Biochemist: This site poses a mixed chemical problem. An apolar surface of valines, an isoleucine and aromatic rings sits beside a lysine and a glutamate, and a stretch of strand backbone is open to hydrogen bonding. A binder has to cover the grease without stranding the charges. The target is a DUF2188 domain-containing protein from Luteimonas, and the binder is an antibody Fv.

Target sequence: MSRELIEIEAVGDGWLVRSGDACQVFVTKFQAIEQAYMLATRRYVQTGCPTGVQVPVSGSGPVIVGTCG

Starting VH and VL: VH: EVQLVESGGDLVKPGGSLKLSCAASGFTSEYYLDSWVRQTPDKRLEWVATISGDGSMTYYPDTVKGRFTISRDNAKNTLYLQMSSLKSEDTAMYYCTRESVLYTEEFLEDLYWGQGTSVTVSS VL: NIMMTQSPSSLAVSAGEKVTMNCKSSQSLFNLLFGKNSLAWYQQKPGQSPKLLIYWASTRDSGVPDRFTGSGSGTDFTLTISSVQTEDLAVYYCHQRLSFSSSTFGGGTKLEIK

Computed backbone of the complex, before any changes:
Amino acid sequence: MSRELIEIEAVGDGWLVRSGDACQVFVTKFQAIEQAYMLATRRYVQTGCPTGVQVPVSGSGPVIVGTCG
Amino acid sequence: EVQLVESGGDLVKPGGSLKLSCAASGFTSEYYLDSWVRQTPDKRLEWVATISGDGSMTYYPDTVKGRFTISRDNAKNTLYLQMSSLKSEDTAMYYCTRESVLYTEEFLEDLYWGQGTSVTVSS
Amino acid sequence: NIMMTQSPSSLAVSAGEKVTMNCKSSQSLFNLLFGKNSLAWYQQKPGQSPKLLIYWASTRDSGVPDRFTGSGSGTDFTLTISSVQTEDLAVYYCHQRLSFSSSTFGGGTKLEIK
């Protein structure tokens, strides 16, 4: 139905991955991307709801770059 | 103009070491992986290392793990492959590649290959 | 480890003929995050670097002629050349990158033109 977005955001010393109310900070953006891709896949398998991953892109702002469902 | 240019290939004795370089130019993406891929004399292609664009993540197949190290110097836009404990099986043309990790059509970049640098491991 | 097996290892055909070559993986290449198969086809002409032809199993890269068609899903994939041209003389490789830590090439199919 509606897509659940797993959002990546640059914060202070790291990169926040937000999934609903839960969040975790990673040291680098590539760690955050890899973990967000894994989480989006796992969430889709567990719940059947569409998921996606949103990353910040310099000059463009947030962009959805990967989706399940 | 986007380019990847390998260098540093040479003839080396078994047990020896060699460091390859790959100079990148003309790229604008911030979300990419760089890899080394080798082509053996029988024309087989084999992946040997991957590094993220910021250098924070590295990956290796078991065939070279512990012997090869991928690294980068982003001030120089250069990718490296440090090879040690070289074996005759490491004889190959070594290519560097770059690919995007963003998979939307708007931000998908083509996969790029260099022209290769030749490594021969022979006594 | 994901193994990639290509067949045949080589073939020779006349210009204008249809060619089909196959690639089989030891496990599914379907990527749930993107809803597509992480399978690419490369062409390597003599003396050149490999060139991307097909990605996501069936999407032609920019500038690739319509005679090249990728198909298949899961573990079984096919590259078809509908009417072979003389410039198609090359070795063709399939390739998987299901994750950042995994990359495997097939052994290649050498295409010769009689």

Residues are numbered sequentially along each chain as shown, and H: and L: mark the binder's chains. What holds the starting complex together?

Structural biologist: Everything here, structures and binding effects alike, is computed from predicted models; none of it has been measured. In the model, the heavy chain covers the target's Phe30, with H:Tyr31 beside Lys29 and Ile33. The light chain reaches Tyr37 and the strand around Thr67, where the backbone of L:Leu33 pairs with the target's backbone.

Biochemist: Start in CDR-H3 with H:F107Y. The phenylalanine lies against the target's Val63. What does a hydroxyl do there?

Structural biologist: It is predicted to be tolerated, with no real change, so the starting antibody remains the working design. H:Tyr107 only grazes Val57, and H:Tyr59 loses its hydrogen bond to Glu34. The original contact with Val63 probably contributes little.

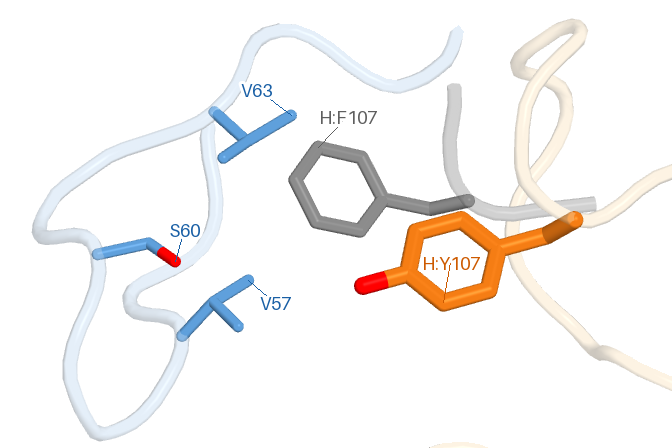
H:F107Y near the target's Val57, Ser60 and Val63, with the old side chain in gray, the new one in orange and the target in blue. Dashes in these pictures mark polar contacts in a single prediction; the discussion ignores those that don't recur across predictions.

Biochemist: Next, H:S52I in CDR-H2. The serine sits against the target's Phe30. Does a larger apolar side chain suit that spot?

Structural biologist: The substitution is expected to hurt, and the working design stands. The model doesn't place the variant reliably, so its new contacts can't be read. A plausible reason is size: isoleucine is much bulkier than serine and may not fit.

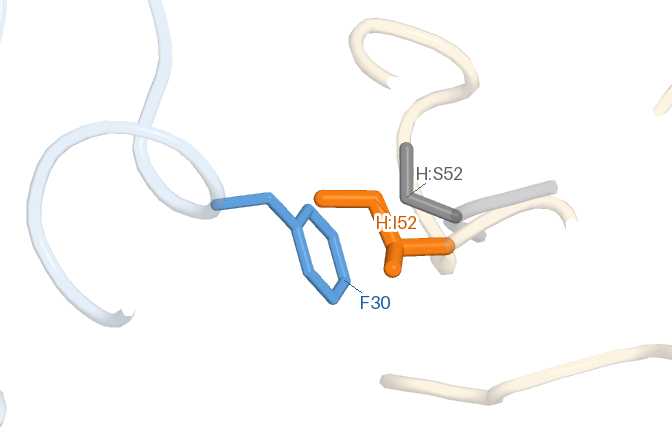
H:S52I beside the target's Phe30, with the variant laid onto the earlier design's pose.

Biochemist: In CDR-H1, H:Tyr31 rests on Lys29, Ile33, Pro56 and Val57, and its side chain hydrogen-bonds to the backbone of Pro56. What about H:Y31H?

Structural biologist: This design underperforms in silico, so nothing is carried forward. Its pose is too uncertain to list contacts. Histidine is smaller and more polar than tyrosine, and probably covers this largely apolar patch less well.

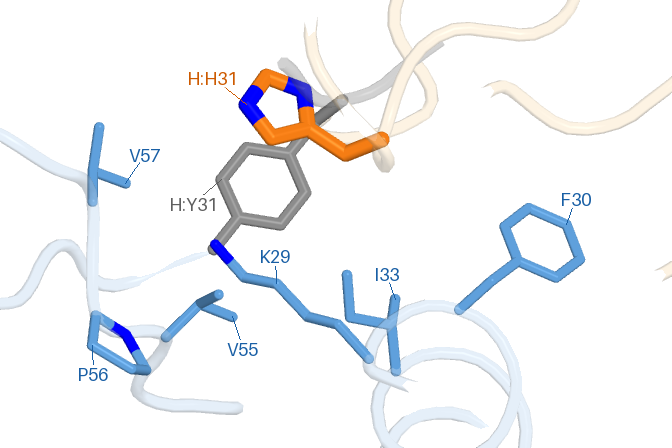
H:Y31H with the target's Lys29, Phe30, Ile33, Val55, Pro56 and Val57.

Biochemist: Now the light chain, with L:L33G in CDR-L1. The leucine touches Tyr37, Gly66, Thr67 and Cys68, besides its backbone pairing with Thr67.

Structural biologist: The swap is predicted to be severely damaging, and the working design is kept. Again there is no dependable pose. Glycine has no side chain to offer, so the apolar contacts made by leucine are presumably lost.

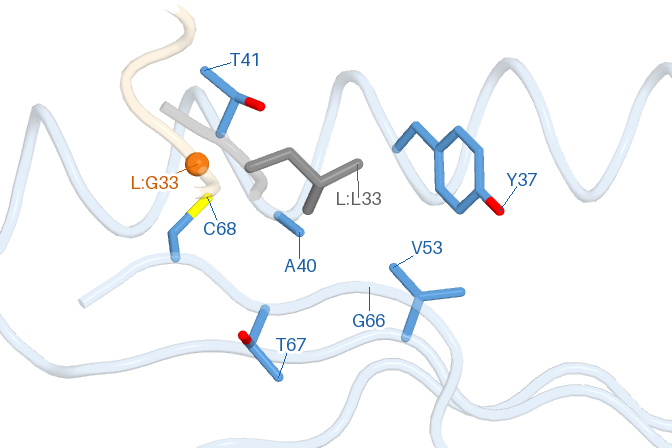
L:L33G with the target's Tyr37, Ala40, Thr41, Val53, Gly66, Thr67 and Cys68, with the variant laid onto the earlier design's pose.

Biochemist: Three heavy-chain substitutions come together: H:Y31F, H:L102P and H:Y103D. H:Tyr31 has the contacts already described; in CDR-H3, H:Leu102 meets Val65 and H:Tyr103 meets Tyr37.

Structural biologist: The set is predicted to leave affinity about where it was, so the working design is unchanged. H:Phe31 still covers Lys29 and Ile33 and adds Phe30. The backbone of H:Pro102 hydrogen-bonds to Tyr37, while H:Asp103 makes only glancing contacts. Elsewhere, H:Glu30 loses its salt bridge with Lys29 and its hydrogen bonds to Ser58, but H:Asp54 gains one to Thr28. Gains and losses may offset each other, though the individual effects can't be separated.

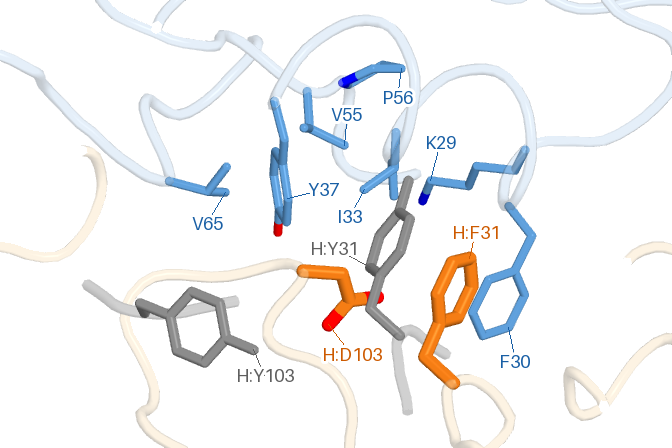
H:Y31F and H:Y103D with the target's Lys29, Phe30, Ile33, Tyr37, Val55, Pro56 and Val65.

Biochemist: Staying in CDR-H3, take H:V101I, H:L108P and H:E109Y together. H:Val101 packs against Phe30, and its backbone hydrogen-bonds to Tyr37. The other two have no steady contact with the target.

Structural biologist: Together they are predicted to stabilize the complex by a large margin, and this becomes the working design. H:Ile101 keeps both of valine's interactions, and positions 108 and 109 still don't touch the target. Around them, H:Leu102 reaches Val55, L:Leu32 reaches Tyr44, and H:Tyr31 now hydrogen-bonds to Lys29 instead of the Pro56 backbone. H:Glu30 gives up its salt bridge with Lys29. Better apolar coverage may contribute, but no single substitution can take the credit.

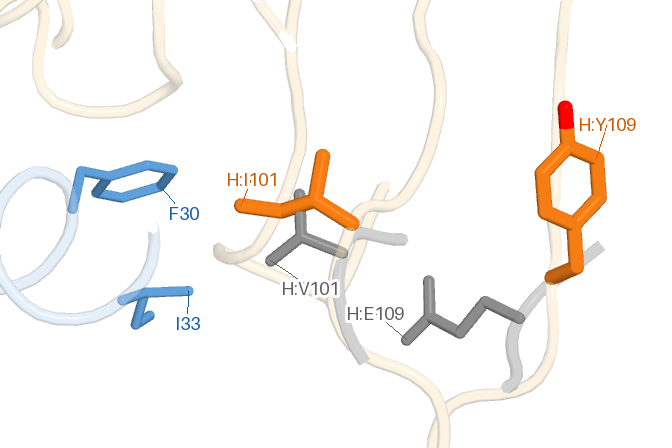
H:V101I and H:E109Y with the target's Phe30 and Ile33.

Biochemist: On that background, consider H:D54S, H:T104K and L:F100L. H:Asp54 lies against Phe30, H:Thr104 grazes Val63 and Val65, and L:Phe100, in CDR-L3, covers Glu34 and Tyr37.

Structural biologist: The combination is expected to reduce affinity sharply, and the working design holds. No trustworthy pose shows what the new residues touch. One possible factor is the lysine, which brings a charge close to two valines, but the three effects remain tangled.

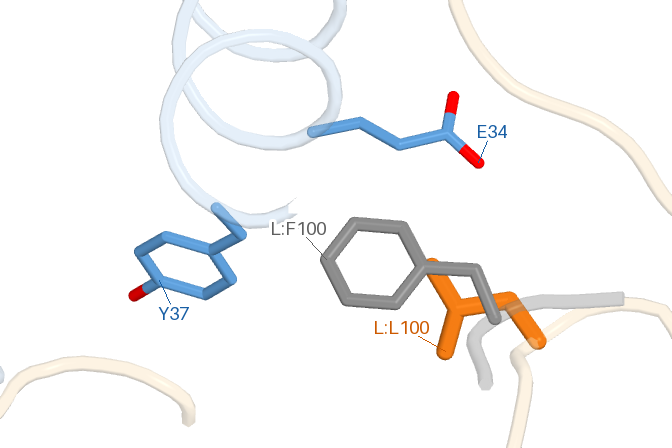
L:F100L with the target's Glu34 and Tyr37, with the variant laid onto the earlier design's pose.

Biochemist: Then three on the light chain: L:L32I, L:F34I and L:F100R. The old residues touch Thr41 and Tyr44, Tyr37 and Gly66, and Glu34 and Tyr37, respectively.

Structural biologist: This design underperforms the working one, which stays. L:Ile32 keeps its neighbors, but L:Ile34 merely brushes Thr67. L:Arg100 forms a salt bridge with Glu34 and no longer covers Tyr37. H:Tyr59 also loses its hydrogen bond to Glu34. The new charge pair apparently doesn't repay the lost aromatic contacts, though the group can't be split.

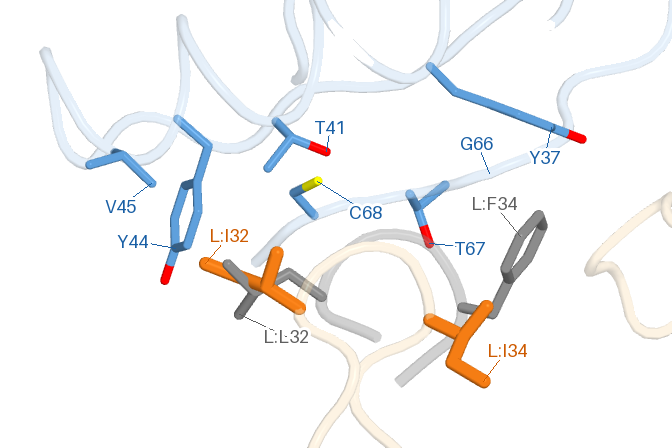
L:L32I and L:F34I with the target's Tyr37, Thr41, Tyr44, Val45, Gly66, Thr67 and Cys68.

Biochemist: H:D110E keeps the charge and lengthens the side chain. This CDR-H3 residue has no steady contact with the target.

Structural biologist: Even so, it is predicted to be highly damaging, and it is not adopted. The glutamate doesn't reach the target either. The only listed change is that H:Leu102 loses Val55, which hardly explains so large a drop. The added length may disturb the loop itself.

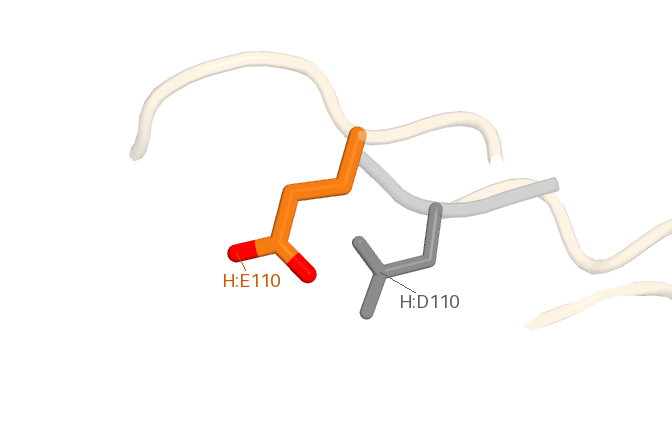
H:D110E, with no target residue close enough to be drawn.

Biochemist: Next is a pair, H:M57L in CDR-H2 and L:L32M in CDR-L1. H:Met57 covers Phe30, Gln31 and Glu34; L:Leu32 covers Thr41 and Tyr44.

Structural biologist: The pair outperforms the working design in silico and replaces it. H:Leu57 retains all three neighbors, while L:Met32 adds Val45. That extra apolar contact is one candidate reason, but this design alone can't apportion the benefit.

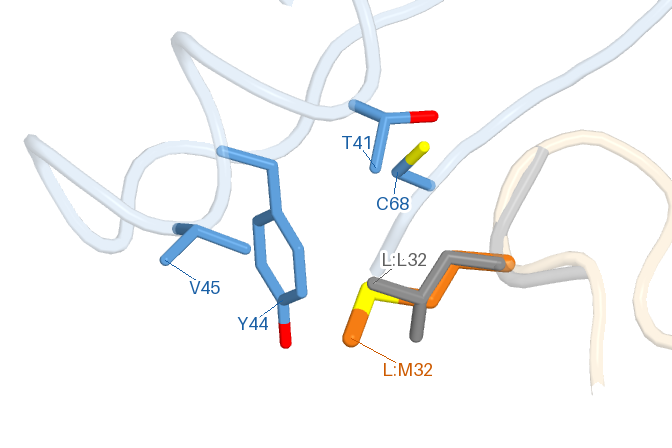
L:L32M with the target's Thr41, Tyr44, Val45 and Cys68.

Biochemist: L:M32L tests half of that pair by restoring leucine while H:Leu57 stays. What becomes of the contacts with Thr41, Tyr44 and Val45?

Structural biologist: Val45 is lost and the other two remain, yet the change is predicted to be neutral. The working design keeps its methionine. Contact with Val45 therefore seems to matter little, and H:M57L probably accounts for most of the pair's predicted gain.

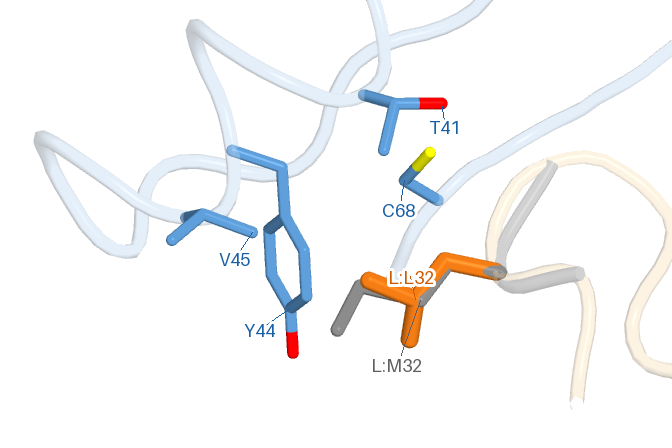
L:M32L with the target's Thr41, Tyr44, Val45 and Cys68.

Biochemist: H:L57I comes with L:F34S. The leucine touches Phe30, Gln31 and Glu34, and the phenylalanine touches Tyr37 and Gly66.

Structural biologist: Jointly they are predicted to destabilize the complex strongly, so neither is kept. H:Ile57 loses Glu34, and L:Ser34 has only a faint contact with Thr67. H:Glu30 regains its salt bridge with Lys29, which evidently isn't enough. Serine is small and polar, a likely poor stand-in for an aromatic ring, but the damage can't be assigned to one change.

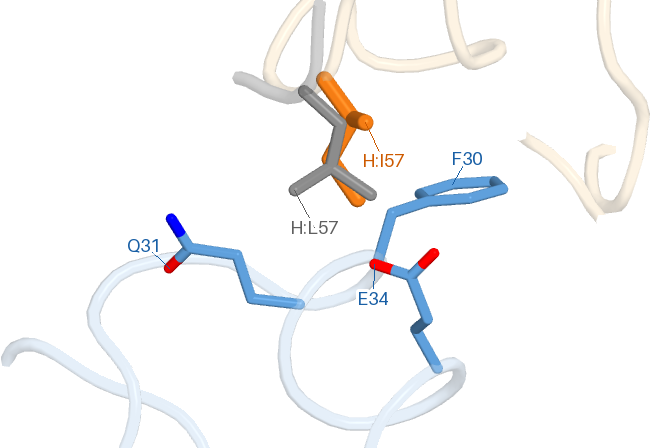
H:L57I with the target's Phe30, Gln31 and Glu34.

Biochemist: Three more in the heavy chain: H:Y32W, H:D54S and H:L57V. H:Tyr32 only skims Phe30, H:Asp54 lies against it, and H:Leu57 has the contacts just mentioned.

Structural biologist: A large loss of affinity is expected, and the working design is retained. The pose is unreliable, so the new contacts are unknown. Valine is smaller than leucine and may cover less of Phe30, but the other two changes could matter as much.

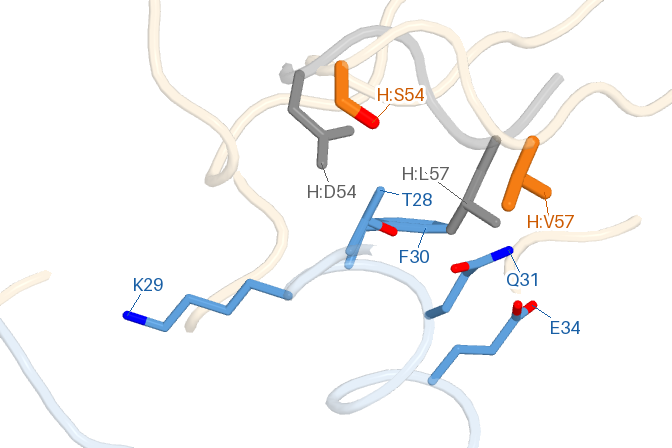
H:L57V and H:D54S with the target's Thr28, Lys29, Phe30, Gln31 and Glu34.

Biochemist: What of H:Y32F with L:L33A and L:F34H? L:Leu33 now touches Val53 as well as Tyr37, Gly66, Thr67 and Cys68. L:Phe34 sits on Tyr37 and Gly66, and H:Tyr32 still skims Phe30.

Structural biologist: As a group they are predicted to be very damaging, and the working design remains. The model settles on no clear arrangement. Alanine's short side chain probably gives up much of leucine's apolar contact, though the share of each change is unknown.

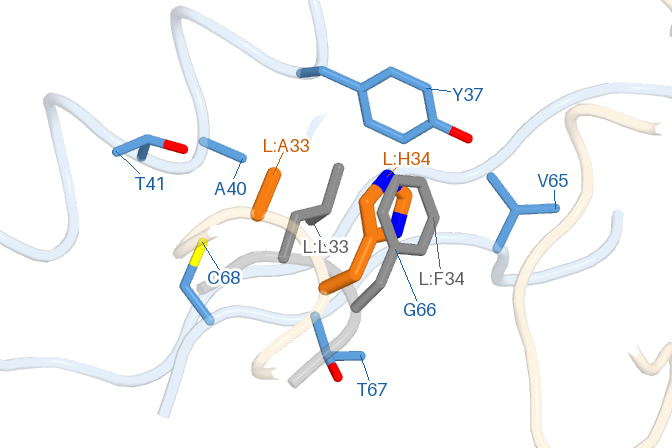
L:L33A and L:F34H with the target's Tyr37, Ala40, Thr41, Val65, Gly66, Thr67 and Cys68.

Biochemist: H:S56R, in CDR-H2, stands alone. The serine both touches and hydrogen-bonds to Thr28.

Structural biologist: It is expected to hurt badly, so serine stays. H:Arg56 still lies against Thr28 but loses the hydrogen bond, and H:Leu57 loses Glu34. Arginine is far larger and carries a positive charge; its bulk may push the neighboring contacts out of place.

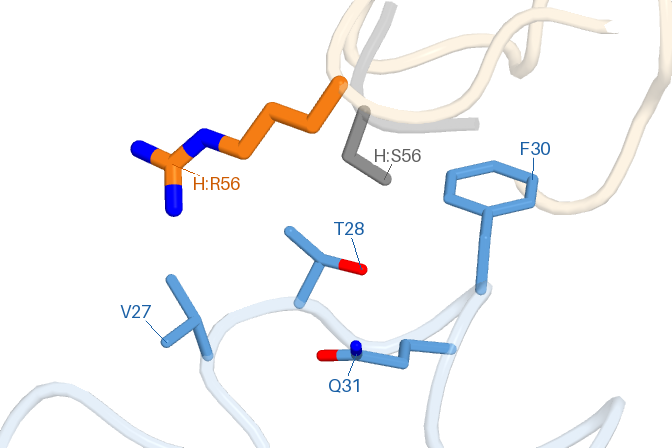
H:S56R with the target's Val27, Thr28, Phe30 and Gln31.

Biochemist: And H:Y32D in CDR-H1, where tyrosine has only that slight contact with Phe30?

Structural biologist: The complex is predicted to be much less stable, and the substitution is dropped. H:Asp32 has the same slight contact. H:Glu30 regains its salt bridge with Lys29 and H:Tyr31 gains Val55, while H:Leu102 loses it. These contacts don't explain the result. Replacing an aromatic ring with a negative charge may upset the binder's own packing.

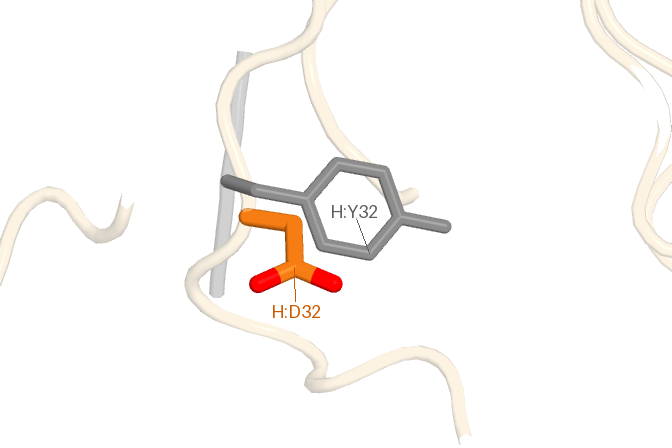
H:Y32D, with no target residue close enough to be drawn.

Biochemist: Also in CDR-H1, H:D34E lengthens an acidic residue that has no steady contact with the target.

Structural biologist: That too is predicted to be strongly damaging, leaving the working design in place. H:Glu34 stays clear of the target. H:Glu30 gains interactions with Lys29 and Ser58, while H:Tyr31 loses its hydrogen bond to Lys29 and L:Leu33 loses Val53. The tally doesn't account for the drop; the extra length may strain the loop.

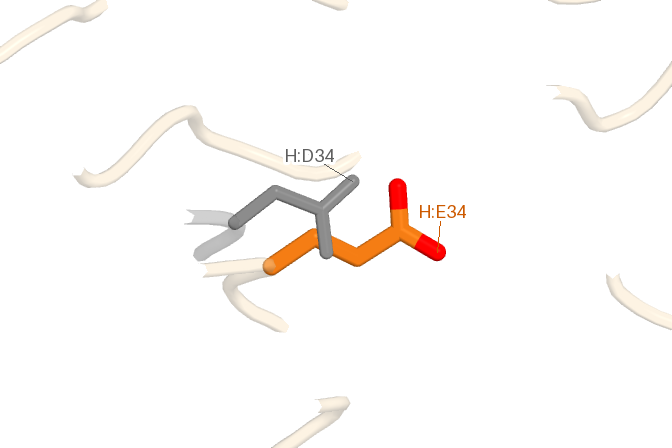
H:D34E, with no target residue close enough to be drawn.

Biochemist: H:L111A trims a CDR-H3 leucine that doesn't steadily touch the target. What follows?

Structural biologist: It is predicted to be advantageous, and the alanine is carried forward. No contact with the target changes, so the interface offers no explanation. The smaller side chain may simply suit the loop better.

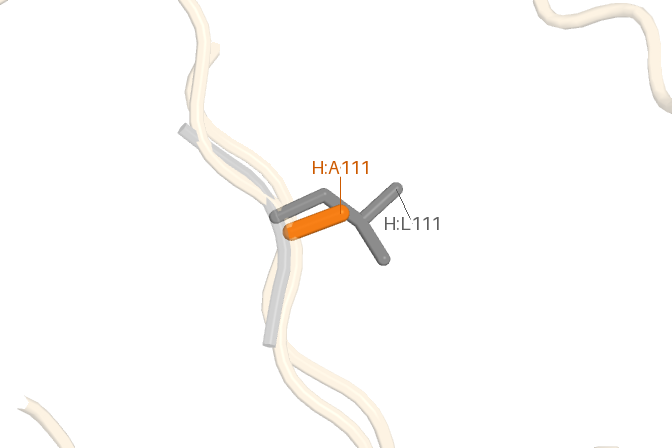
H:L111A, with no target residue close enough to be drawn.

Biochemist: Which design finishes ahead, and by how much?

Structural biologist: This last one. It carries H:M57L, H:V101I, H:L108P, H:E109Y, H:L111A and L:L32M, and is predicted to bind far better than the start.

Final VH and VL: VH: EVQLVESGGDLVKPGGSLKLSCAASGFTSEYYLDSWVRQTPDKRLEWVATISGDGSLTYYPDTVKGRFTISRDNAKNTLYLQMSSLKSEDTAMYYCTRESILYTEEFPYDAYWGQGTSVTVSS VL: NIMMTQSPSSLAVSAGEKVTMNCKSSQSLFNMLFGKNSLAWYQQKPGQSPKLLIYWASTRDSGVPDRFTGSGSGTDFTLTISSVQTEDLAVYYCHQRLSFSSSTFGGGTKLEIK

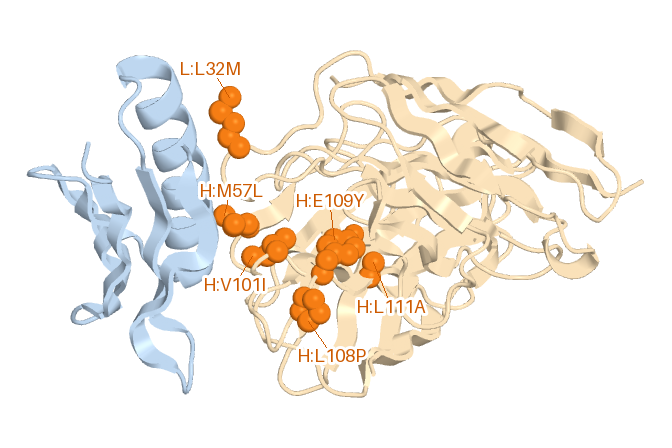
The whole final complex, with the target in pale blue, the binder in pale orange and the side chains that differ from the start as orange spheres.

Biochemist: So what does this target want from a binder?

Structural biologist: The predictions favor apolar cover over the target's Phe30, from H:Leu57 and H:Ile101. Leucine looks better than methionine at H:57; isoleucine and valine appear there only in losing combinations. Small serines suit H:52 and H:56, where isoleucine and arginine, respectively, are expected to hurt. At H:31, an aromatic looks best: histidine does worse, while phenylalanine is tolerated within a group.

On the light chain, keep leucine at L:33, beside Tyr37 and the Thr67 strand, since glycine alone is predicted to be very damaging. Phenylalanine is the cautious choice at L:34 and L:100, because every replacement there belongs to a losing group. L:32 accepts leucine or methionine.

Biochemist: And what should be avoided?

Structural biologist: Don't count on a new salt bridge to make up for lost apolar contact. Don't treat residues away from the interface as free to change, either: H:Y32D, H:D34E and H:D110E are each predicted to be costly, while H:L111A is expected to help. Loops that hold their shape seem to matter as much as the side chains that touch the target.